Engineer: The target is a putative anti-sigma-B factor antagonist from Legionella: MANFKPDNQITFATAETCRRRLVDFIKTNHEPEVVVDLSEVNHCDSAGLALLIEAQRLCRQLHKRCQIINIPPLVHALAEFCGLEKIVVS

The starting nanobody is: QVQLQESGGGLVQAGGSLRLSCTTSGLGSRGLLISWFRQAPGEEREFVGAIKWSSGSTDYADSVKGRFTISRDNAKNTFYLQMNSLKTEDTAVYYCAAAGRESRDSNIFTQYWGQGTQVTVSS

Predicted complex (target, then binder):
Amino acid sequence: MANFKPDNQITFATAETCRRRLVDFIKTNHEPEVVVDLSEVNHCDSAGLALLIEAQRLCRQLHKRCQIINIPPLVHALAEFCGLEKIVVS
Amino acid sequence: QVQLQESGGGLVQAGGSLRLSCTTSGLGSRGLLISWFRQAPGEEREFVGAIKWSSGSTDYADSVKGRFTISRDNAKNTFYLQMNSLKTEDTAVYYCAAAGRESRDSNIFTQYWGQGTQVTVSS
């Protein structure tokens, strides 16, 4: 089963579409661990960061571990800017 | 136009030291974080460490903590990765990356990469 891999940007403009894909992936994935691969992300804002936090929360509700991998510099910077680096780094 | 250029790579014996430089231009007040990554052949790019542009606070991967130090010059255009007690597993192409706002008025974050510099640690 493939990892969940967001496209080029997770921003206010794209967040709703990405959210629907993510929720579907988490709910239909039968594995005990969900992996979110950020390797293709080149643009992100606070809406995108909120989506990653929501992914972690939804996985917890479904008794799954959430791993976020290949965190790019821009997401790292955004999370630190918002004071949320602990939440995104697992 | 944002540009990042790494320098200072080379061949060094295990136990030795090397200092990499990353010279930045074109980012101005949009810059928020400088990061170092490395990539060995056939492997994924690995986080090494980062320094916040404004505060100078640093963070490091566990594999390099205590051996590597990130710093910057007074002009804040050049960032350094000091690598001490080098091991053969530190052999990689090292990249610096700058992250920050897309534009001065944007809440969207983006990133820029350097071309990389080779570090080879021989036993």
């Amino acid at each position: 089963m493939a990892n969940f891999k967001p496209d080029n940007q997770i921003t206010f403009a794209t967040a709703e579409t990405c959210r629907r894909r993510l929720v579907d992936f988490i709910k239909t994935n039968h594995e005990p661990e969900v992996v979110v691969d950020l390797s293709e992300v080149n643009h992100c804002d606070s809406a995108g960061l909120a989506l990653l936090i929501e992914a972690q929360r939804l996985c917890r509700q479904l008794h799954k571990r959430c791993q976020i991998i290949n965190i790019p510099p821009l997401v790292h910077a955004l999370a630190e800017f918002c004071g949320l680096e602990k939440i995104v780094v697992s | 136009q944002v540009q990042l250029q790494e320098s200072g790579g080379g061949l060094v014996q295990a136990g030795g030291s090397l200092r990499l430089s990353c010279t930045t231009s074109g980012l101005g007040s949009r810059g928020l974080l400088i990061s170092w990554f490395r990539q060995a052949p056939g492997e994924e790019r690995e986080f090494v460490g980062a320094i916040k542009w404004s505060s100078g606070s640093t963070d490091y991967a566990d594999s390099v903590k205590g051996r590597f130090t990130i710093s910057r010059d007074n002009a804040k255009n050049t960032f350094y990765l000091q690598m001490n007690s080098l091991k053969t597993e530190d052999t990689a192409v090292y990249y610096c990356a700058a992250a920050g706002r897309e534009s001065r008025d944007s809440n969207i974050f983006t990133q820029y990469w350097g071309q990389g510099t080779q570090v080879t640690v021989s036993s």

Where do they meet?

Analyst: At a helical patch spanning the target's P73 to F81, and at loops carrying its T11 and N42 to D45. Numbering runs sequentially along each chain, not by an antibody scheme. Every structure and effect here is predicted, with no binding measurements involved.

Engineer: Take the binder substitutions K52H/D59N/N107H. In CDR2, K52 forms a salt bridge with target E80 and D59 grazes target H76. In CDR3, N107 skims target C44 and D45. How would you classify this design?

Analyst: Strongly affinity-reducing, by prediction, with no reliable pose. Losing the salt bridge may contribute, but the three effects cannot be separated.

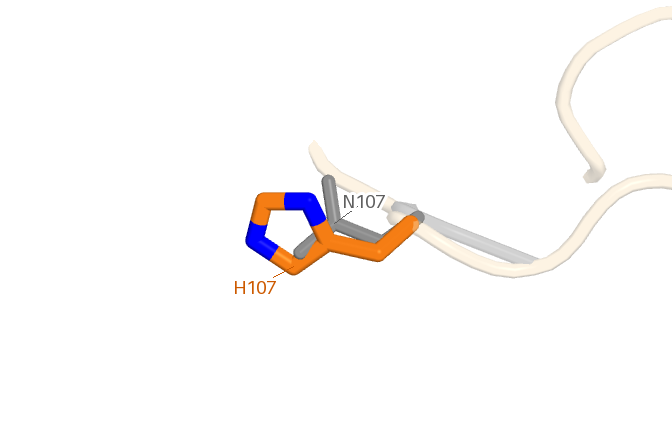
N107H has no target residue near enough to draw; close-ups show old side chains gray, new ones orange and target residues blue. Here and below, any dashes link polar atoms that lie close in one sampled model; only those that persist from model to model count as bonds in the text.

Engineer: Q111 in CDR3 lies against target P73 and L74 and hydrogen-bonds to the L74 backbone. Would Q111S help or hurt?

Analyst: It is predicted to help, and becomes the baseline. Serine keeps both interactions with L74, though not the P73 contact. Binder T110 gains a hydrogen bond to target N42, while binder A99 loses touch with L74. A shorter side chain may let the loop settle better.

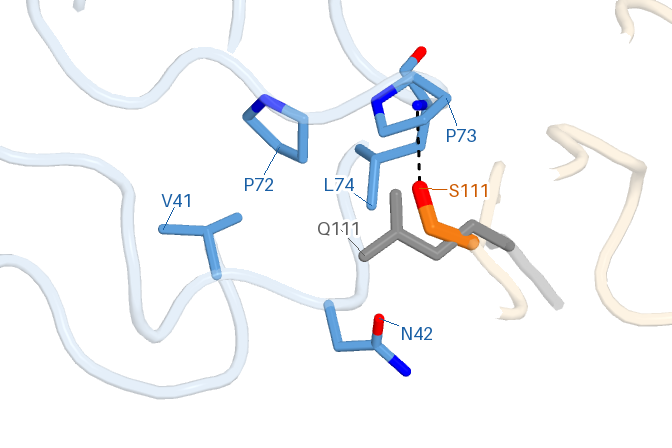
Q111S beside target N42, P73 and L74.

Engineer: K52P replaces the lysine paired with target E80. Weaker or stronger partner?

Analyst: Much weaker, the prediction suggests, with no convincing placement. Proline removes the charge and constrains the backbone, and either could matter in this baseline.

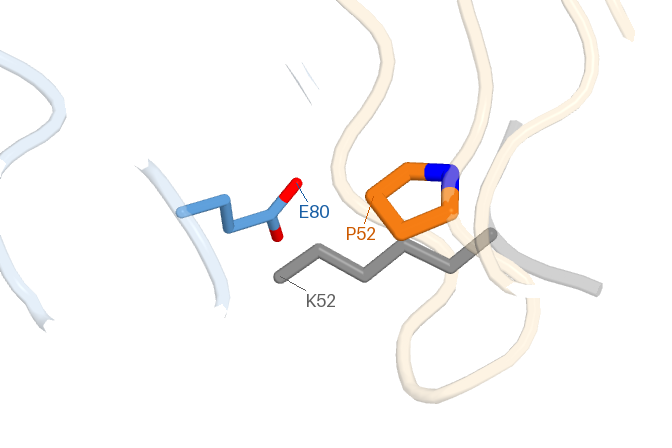
K52P with target E80.

Engineer: F109 in CDR3 nestles against target L74, A77, L78 and F81, and its backbone hydrogen-bonds to that of target C44. Is F109L likely to be harmful?

Analyst: Yes, it is predicted to be very harmful, leaving no dependable pose. Leucine is hydrophobic too, but probably cannot cover this patch as the flat ring does.

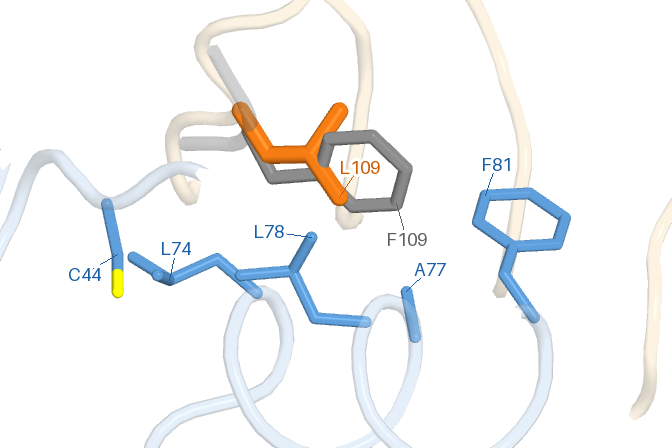
F109L among target C44, L74, A77, L78 and F81.

Engineer: L33 in CDR1 rests on target A77. How do you classify L33A?

Analyst: Neutral in the prediction, so the baseline stays. Alanine makes no lasting contact, while binder E102 gains packing against target H43. The leucine's contact seems dispensable.

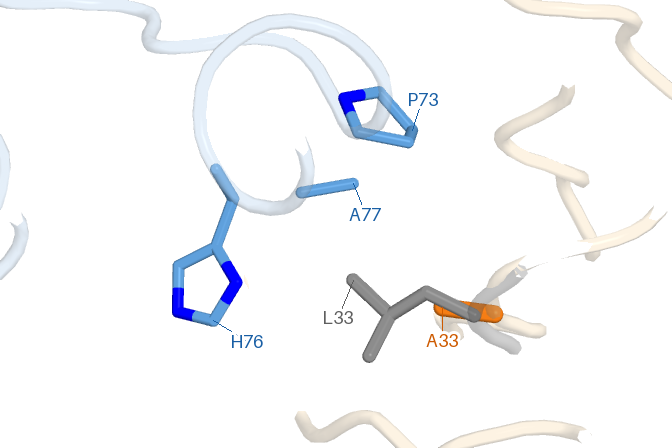
L33A near target P73, H76 and A77.

Engineer: A99 in CDR3 sits against target P73. Would A99I help or hurt?

Analyst: It is expected to hurt badly, and no trustworthy pose emerges. There may be too little room beside P73 for a branched side chain.

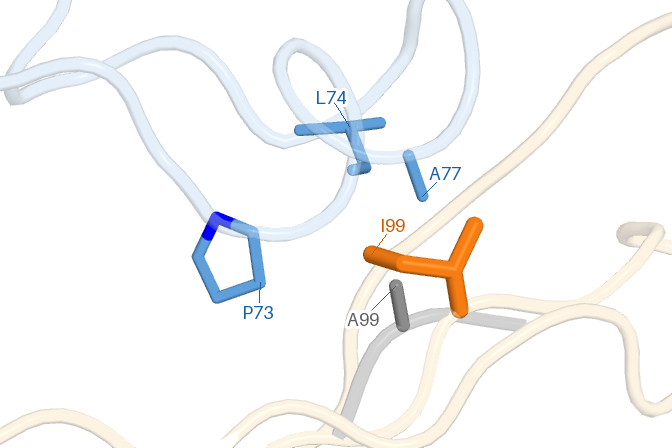
A99I with target P73, L74 and A77.

Engineer: F109I changes the ring lying on target L74, A77, L78 and F81. Weaker or stronger?

Analyst: Weaker, as modelled. Isoleucine keeps the C44 backbone bond and touches L74 and L78, but misses A77 and F81. Binder T110 shifts its hydrogen bonding from target N42 to H43, and binder S111 pairs with the N42 backbone. Incomplete coverage probably explains the drop, though the contacts don't explain why leucine fares worse.

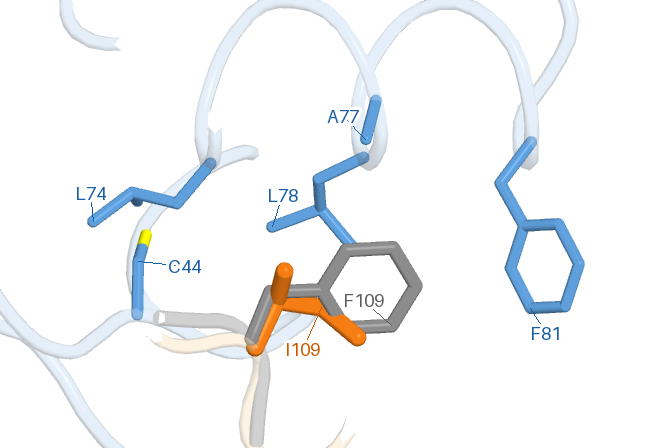
F109I among target C44, L74, A77, L78 and F81.

Engineer: In CDR1, L32 brushes target A77 and L33 rests on it, while F109 covers the hydrophobic patch. Is L32E/L33W/F109Y likely to be harmful?

Analyst: Yes, severely so by prediction, with no credible pose. A charge, a bulky ring and a hydroxyl arrive together near nonpolar surface, and any could be responsible.

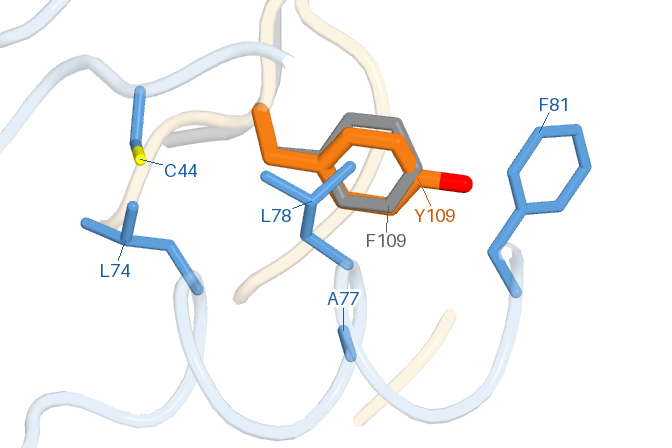
F109Y with target C44, L74, A77, L78 and F81.

Engineer: S35 in CDR1 and A98 in CDR3 only graze target P73. How do you classify S35P/A98S/F109L, which also replaces the ring on the patch?

Analyst: Strongly affinity-reducing, as computed, with the placement unresolved. F109L does that alone, so we learn little about the other two.

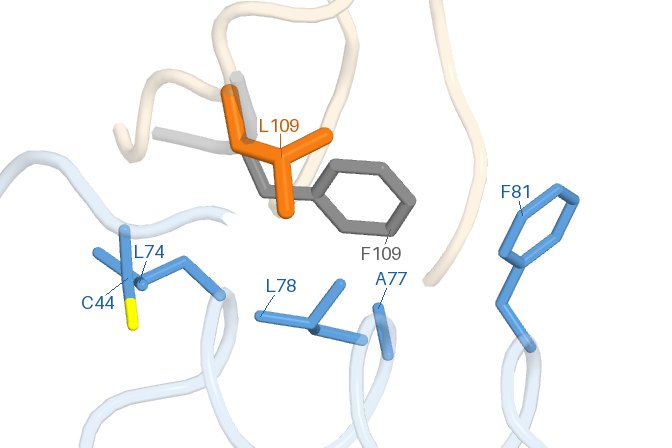
F109L laid onto the earlier pose, with target L74, A77, L78 and F81.

Engineer: L33D/N107H/F109V alters the contacts with target A77, with C44 and D45, and with the hydrophobic patch, respectively. Help or hurt?

Analyst: It is predicted to hurt greatly, yielding no firm pose. Valine is smaller even than isoleucine and may underfill the patch, but its effect is not isolated.

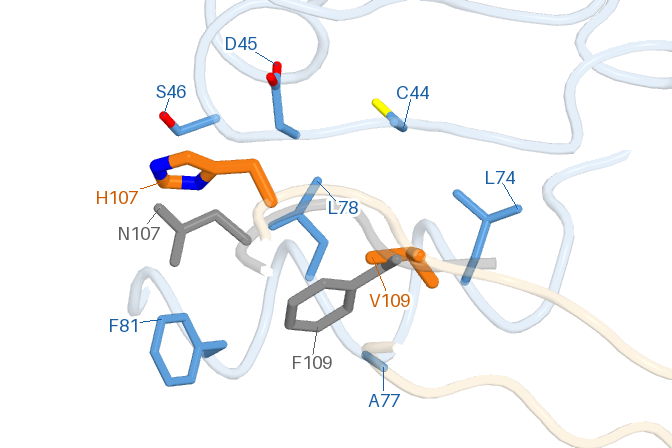
F109V and N107H on the earlier pose, with target C44, D45, L74 and F81.

Engineer: A97, at the base of CDR3, lightly touches target P73. Is A97L a weaker or stronger partner?

Analyst: Far weaker, the model suggests, with no settled pose. Leucine may crowd P73 or the binder's own framework residues around it.

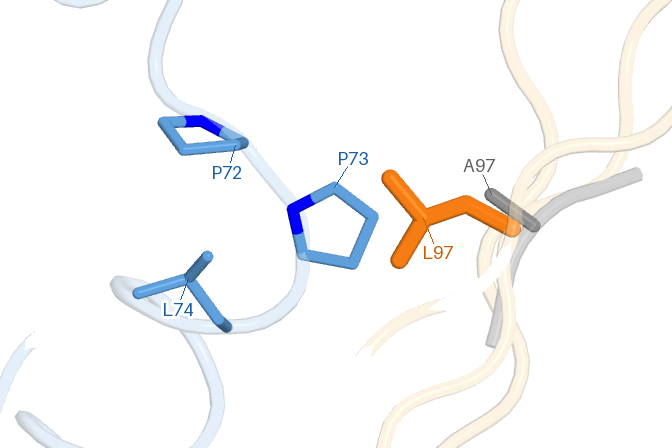
A97L on the earlier pose, with target P72, P73 and L74.

Engineer: A99 meets target P73, F109 covers the patch, and T110 hydrogen-bonds twice to target N42. Is A99V/F109W/T110W likely to be harmful?

Analyst: Yes, a large loss is predicted, without a reliable pose. All three add bulk, and position 110 loses its hydroxyl. Crowding is plausible, but I cannot assign it to one substitution.

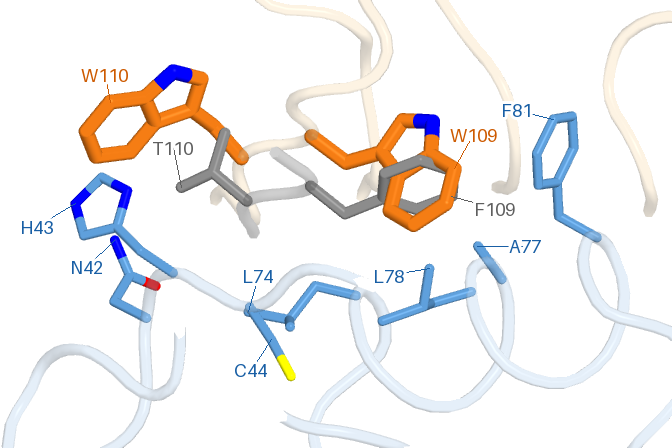
F109W and T110W on the earlier pose, with target N42, H43, L74 and F81.

Engineer: How do you classify K52L, at the lysine that pairs with target E80?

Analyst: Sharply affinity-reducing in the prediction, with no convincing pose. Leucine offers a carboxylate no partner, so the salt bridge may matter in this baseline.

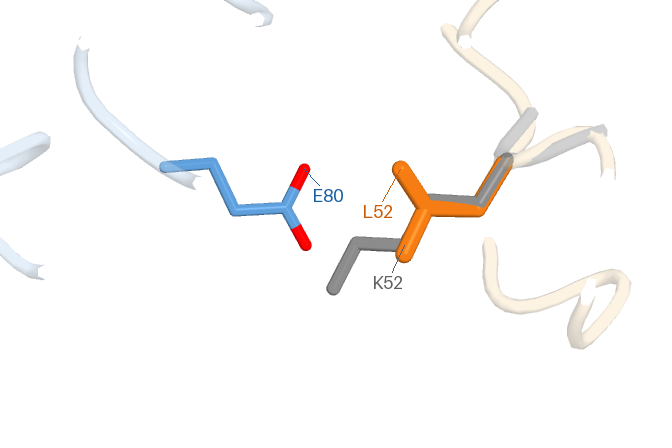
K52L on the earlier pose, with target E80.

Engineer: I108 in CDR3 leans on target T11 and H43, F109 on the patch, and S111 on target L74. Would I108V/F109S/S111E help or hurt?

Analyst: It is expected to hurt heavily, and the placement becomes uncertain. The design strips away hydrophobic surface and puts a charge beside L74, and either could be costly.

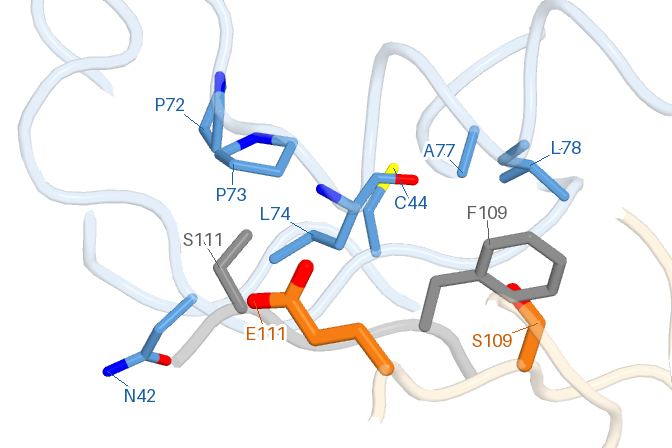
F109S and S111E with target N42, C44, P73, L74 and L78.

Engineer: L32 and L33 adjoin target A77, and A99 meets target P73. Is L32I/L33N/A99L weaker or stronger?

Analyst: Much weaker, as modelled, with no dependable pose. That fits a size limit at 99, as A99I suggests, although the CDR1 substitutions may contribute.

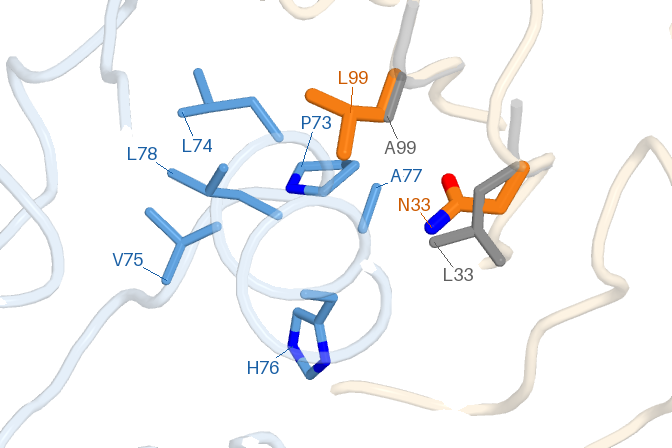
A99L and L33N on the earlier pose, with target P73, L74, H76 and A77.

Engineer: K52 pairs with target E80, A98 grazes P73, and S111 bonds to the L74 backbone. Is K52H/A98Y/S111I likely to be harmful?

Analyst: Yes, very harmful by prediction, with no credible pose. Added bulk near P73 and the loss of lysine and serine are all possible causes.

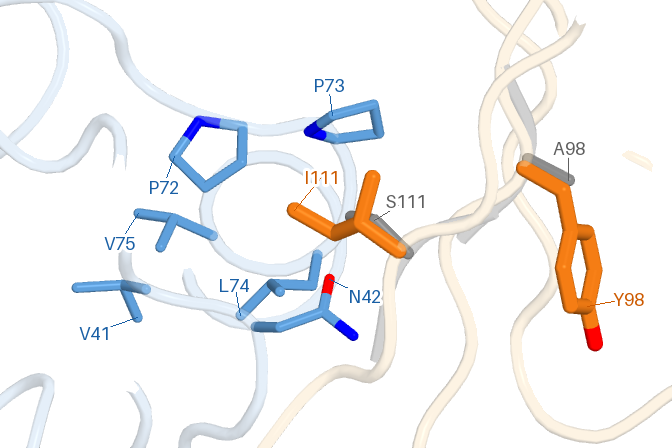
S111I and A98Y on the earlier pose, with target N42, P73 and L74.

Engineer: N107 skims target C44 and D45. How do you classify N107W?

Analyst: Neutral, as computed, so the baseline stands. Tryptophan skims the same residues, and binder E102 gains packing on target H43. Position 107 probably points mostly away from the target.

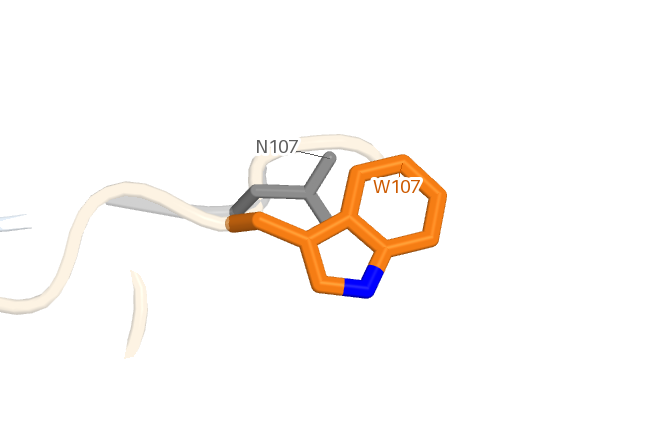
N107W, with no target residue near enough to draw.

Engineer: L33 rests on target A77, K52 pairs with target E80, and G100 in CDR3 has no lasting contact. Would L33A/K52P/G100A help or hurt?

Analyst: It is predicted to help, and becomes the baseline. None of the three new residues holds a target contact, but binder F47, A97 and E102 gain packing on target H76, P73 and H43, respectively. Since K52P alone is very damaging in the predictions and L33A neutral, context matters, and the salt bridge is not essential. Alanine at 100 might stiffen CDR3, but it is never tested alone, so the credit belongs to the combination.

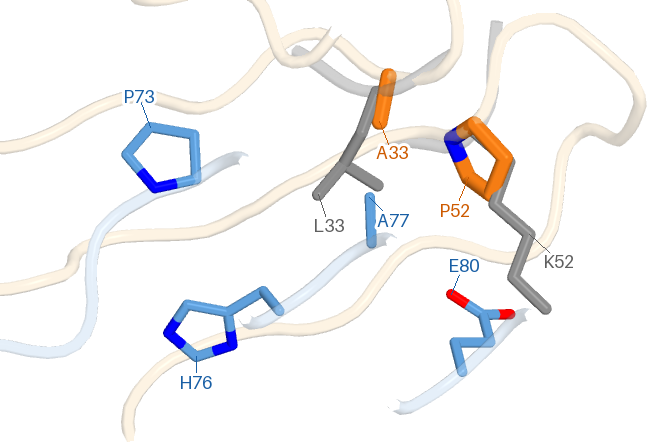
L33A and K52P near target P73, H76, A77 and E80.

Engineer: A97 now sits against target P73. On this baseline, is A97L weaker or stronger?

Analyst: Far weaker again in the prediction, with no trustworthy pose. The same result on two baselines suggests a real shortage of space.

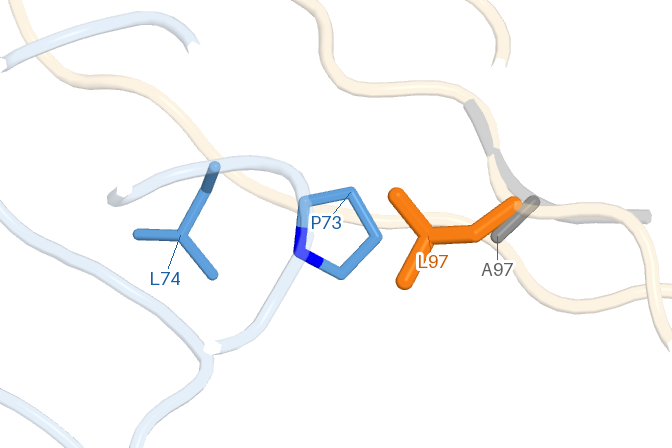
A97L on the earlier pose, with target P73 and L74.

Engineer: Which design comes out best overall?

Analyst: The one carrying L33A/K52P/G100A/Q111S: QVQLQESGGGLVQAGGSLRLSCTTSGLGSRGLAISWFRQAPGEEREFVGAIPWSSGSTDYADSVKGRFTISRDNAKNTFYLQMNSLKTEDTAVYYCAAAARESRDSNIFTSYWGQGTQVTVSS

It is predicted to be far better than the start, though its interface is only moderately certain, and binder D59 lies near the like-charged target E85.

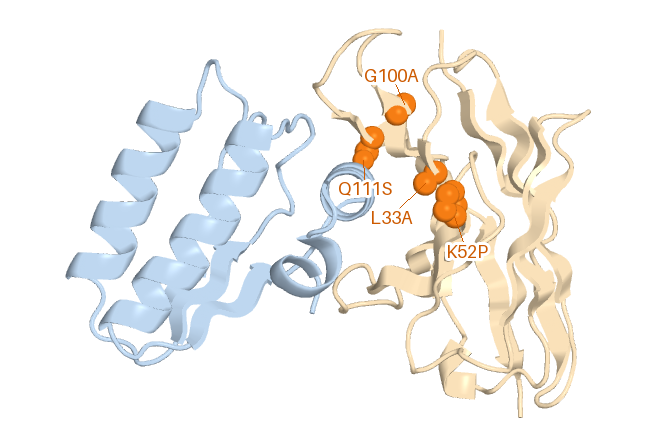
The final complex, with target pale blue, binder pale orange and substituted side chains as orange spheres.

Engineer: So what does this target want from a binder?

Analyst: The predictions favor phenylalanine at binder position 109, covering target L74, A77, L78 and F81 while its backbone pairs with C44. They favor small polar residues next to it, with T110 bonding to target N42 and S111 to the L74 backbone. Around target P73 they favor alanines at 97 and 99, alongside framework F37 and W113. Binder F47 on target H76, E102 on H43, and I108 on T11 and H43 complete the modelled interface, though none is varied alone.

Position 33 tolerates alanine and 107 tolerates tryptophan. The predictions argue against aliphatic replacements at 109, extra bulk at 97 or 99, and replacing K52 by itself, since proline there is favored only together with L33A and G100A.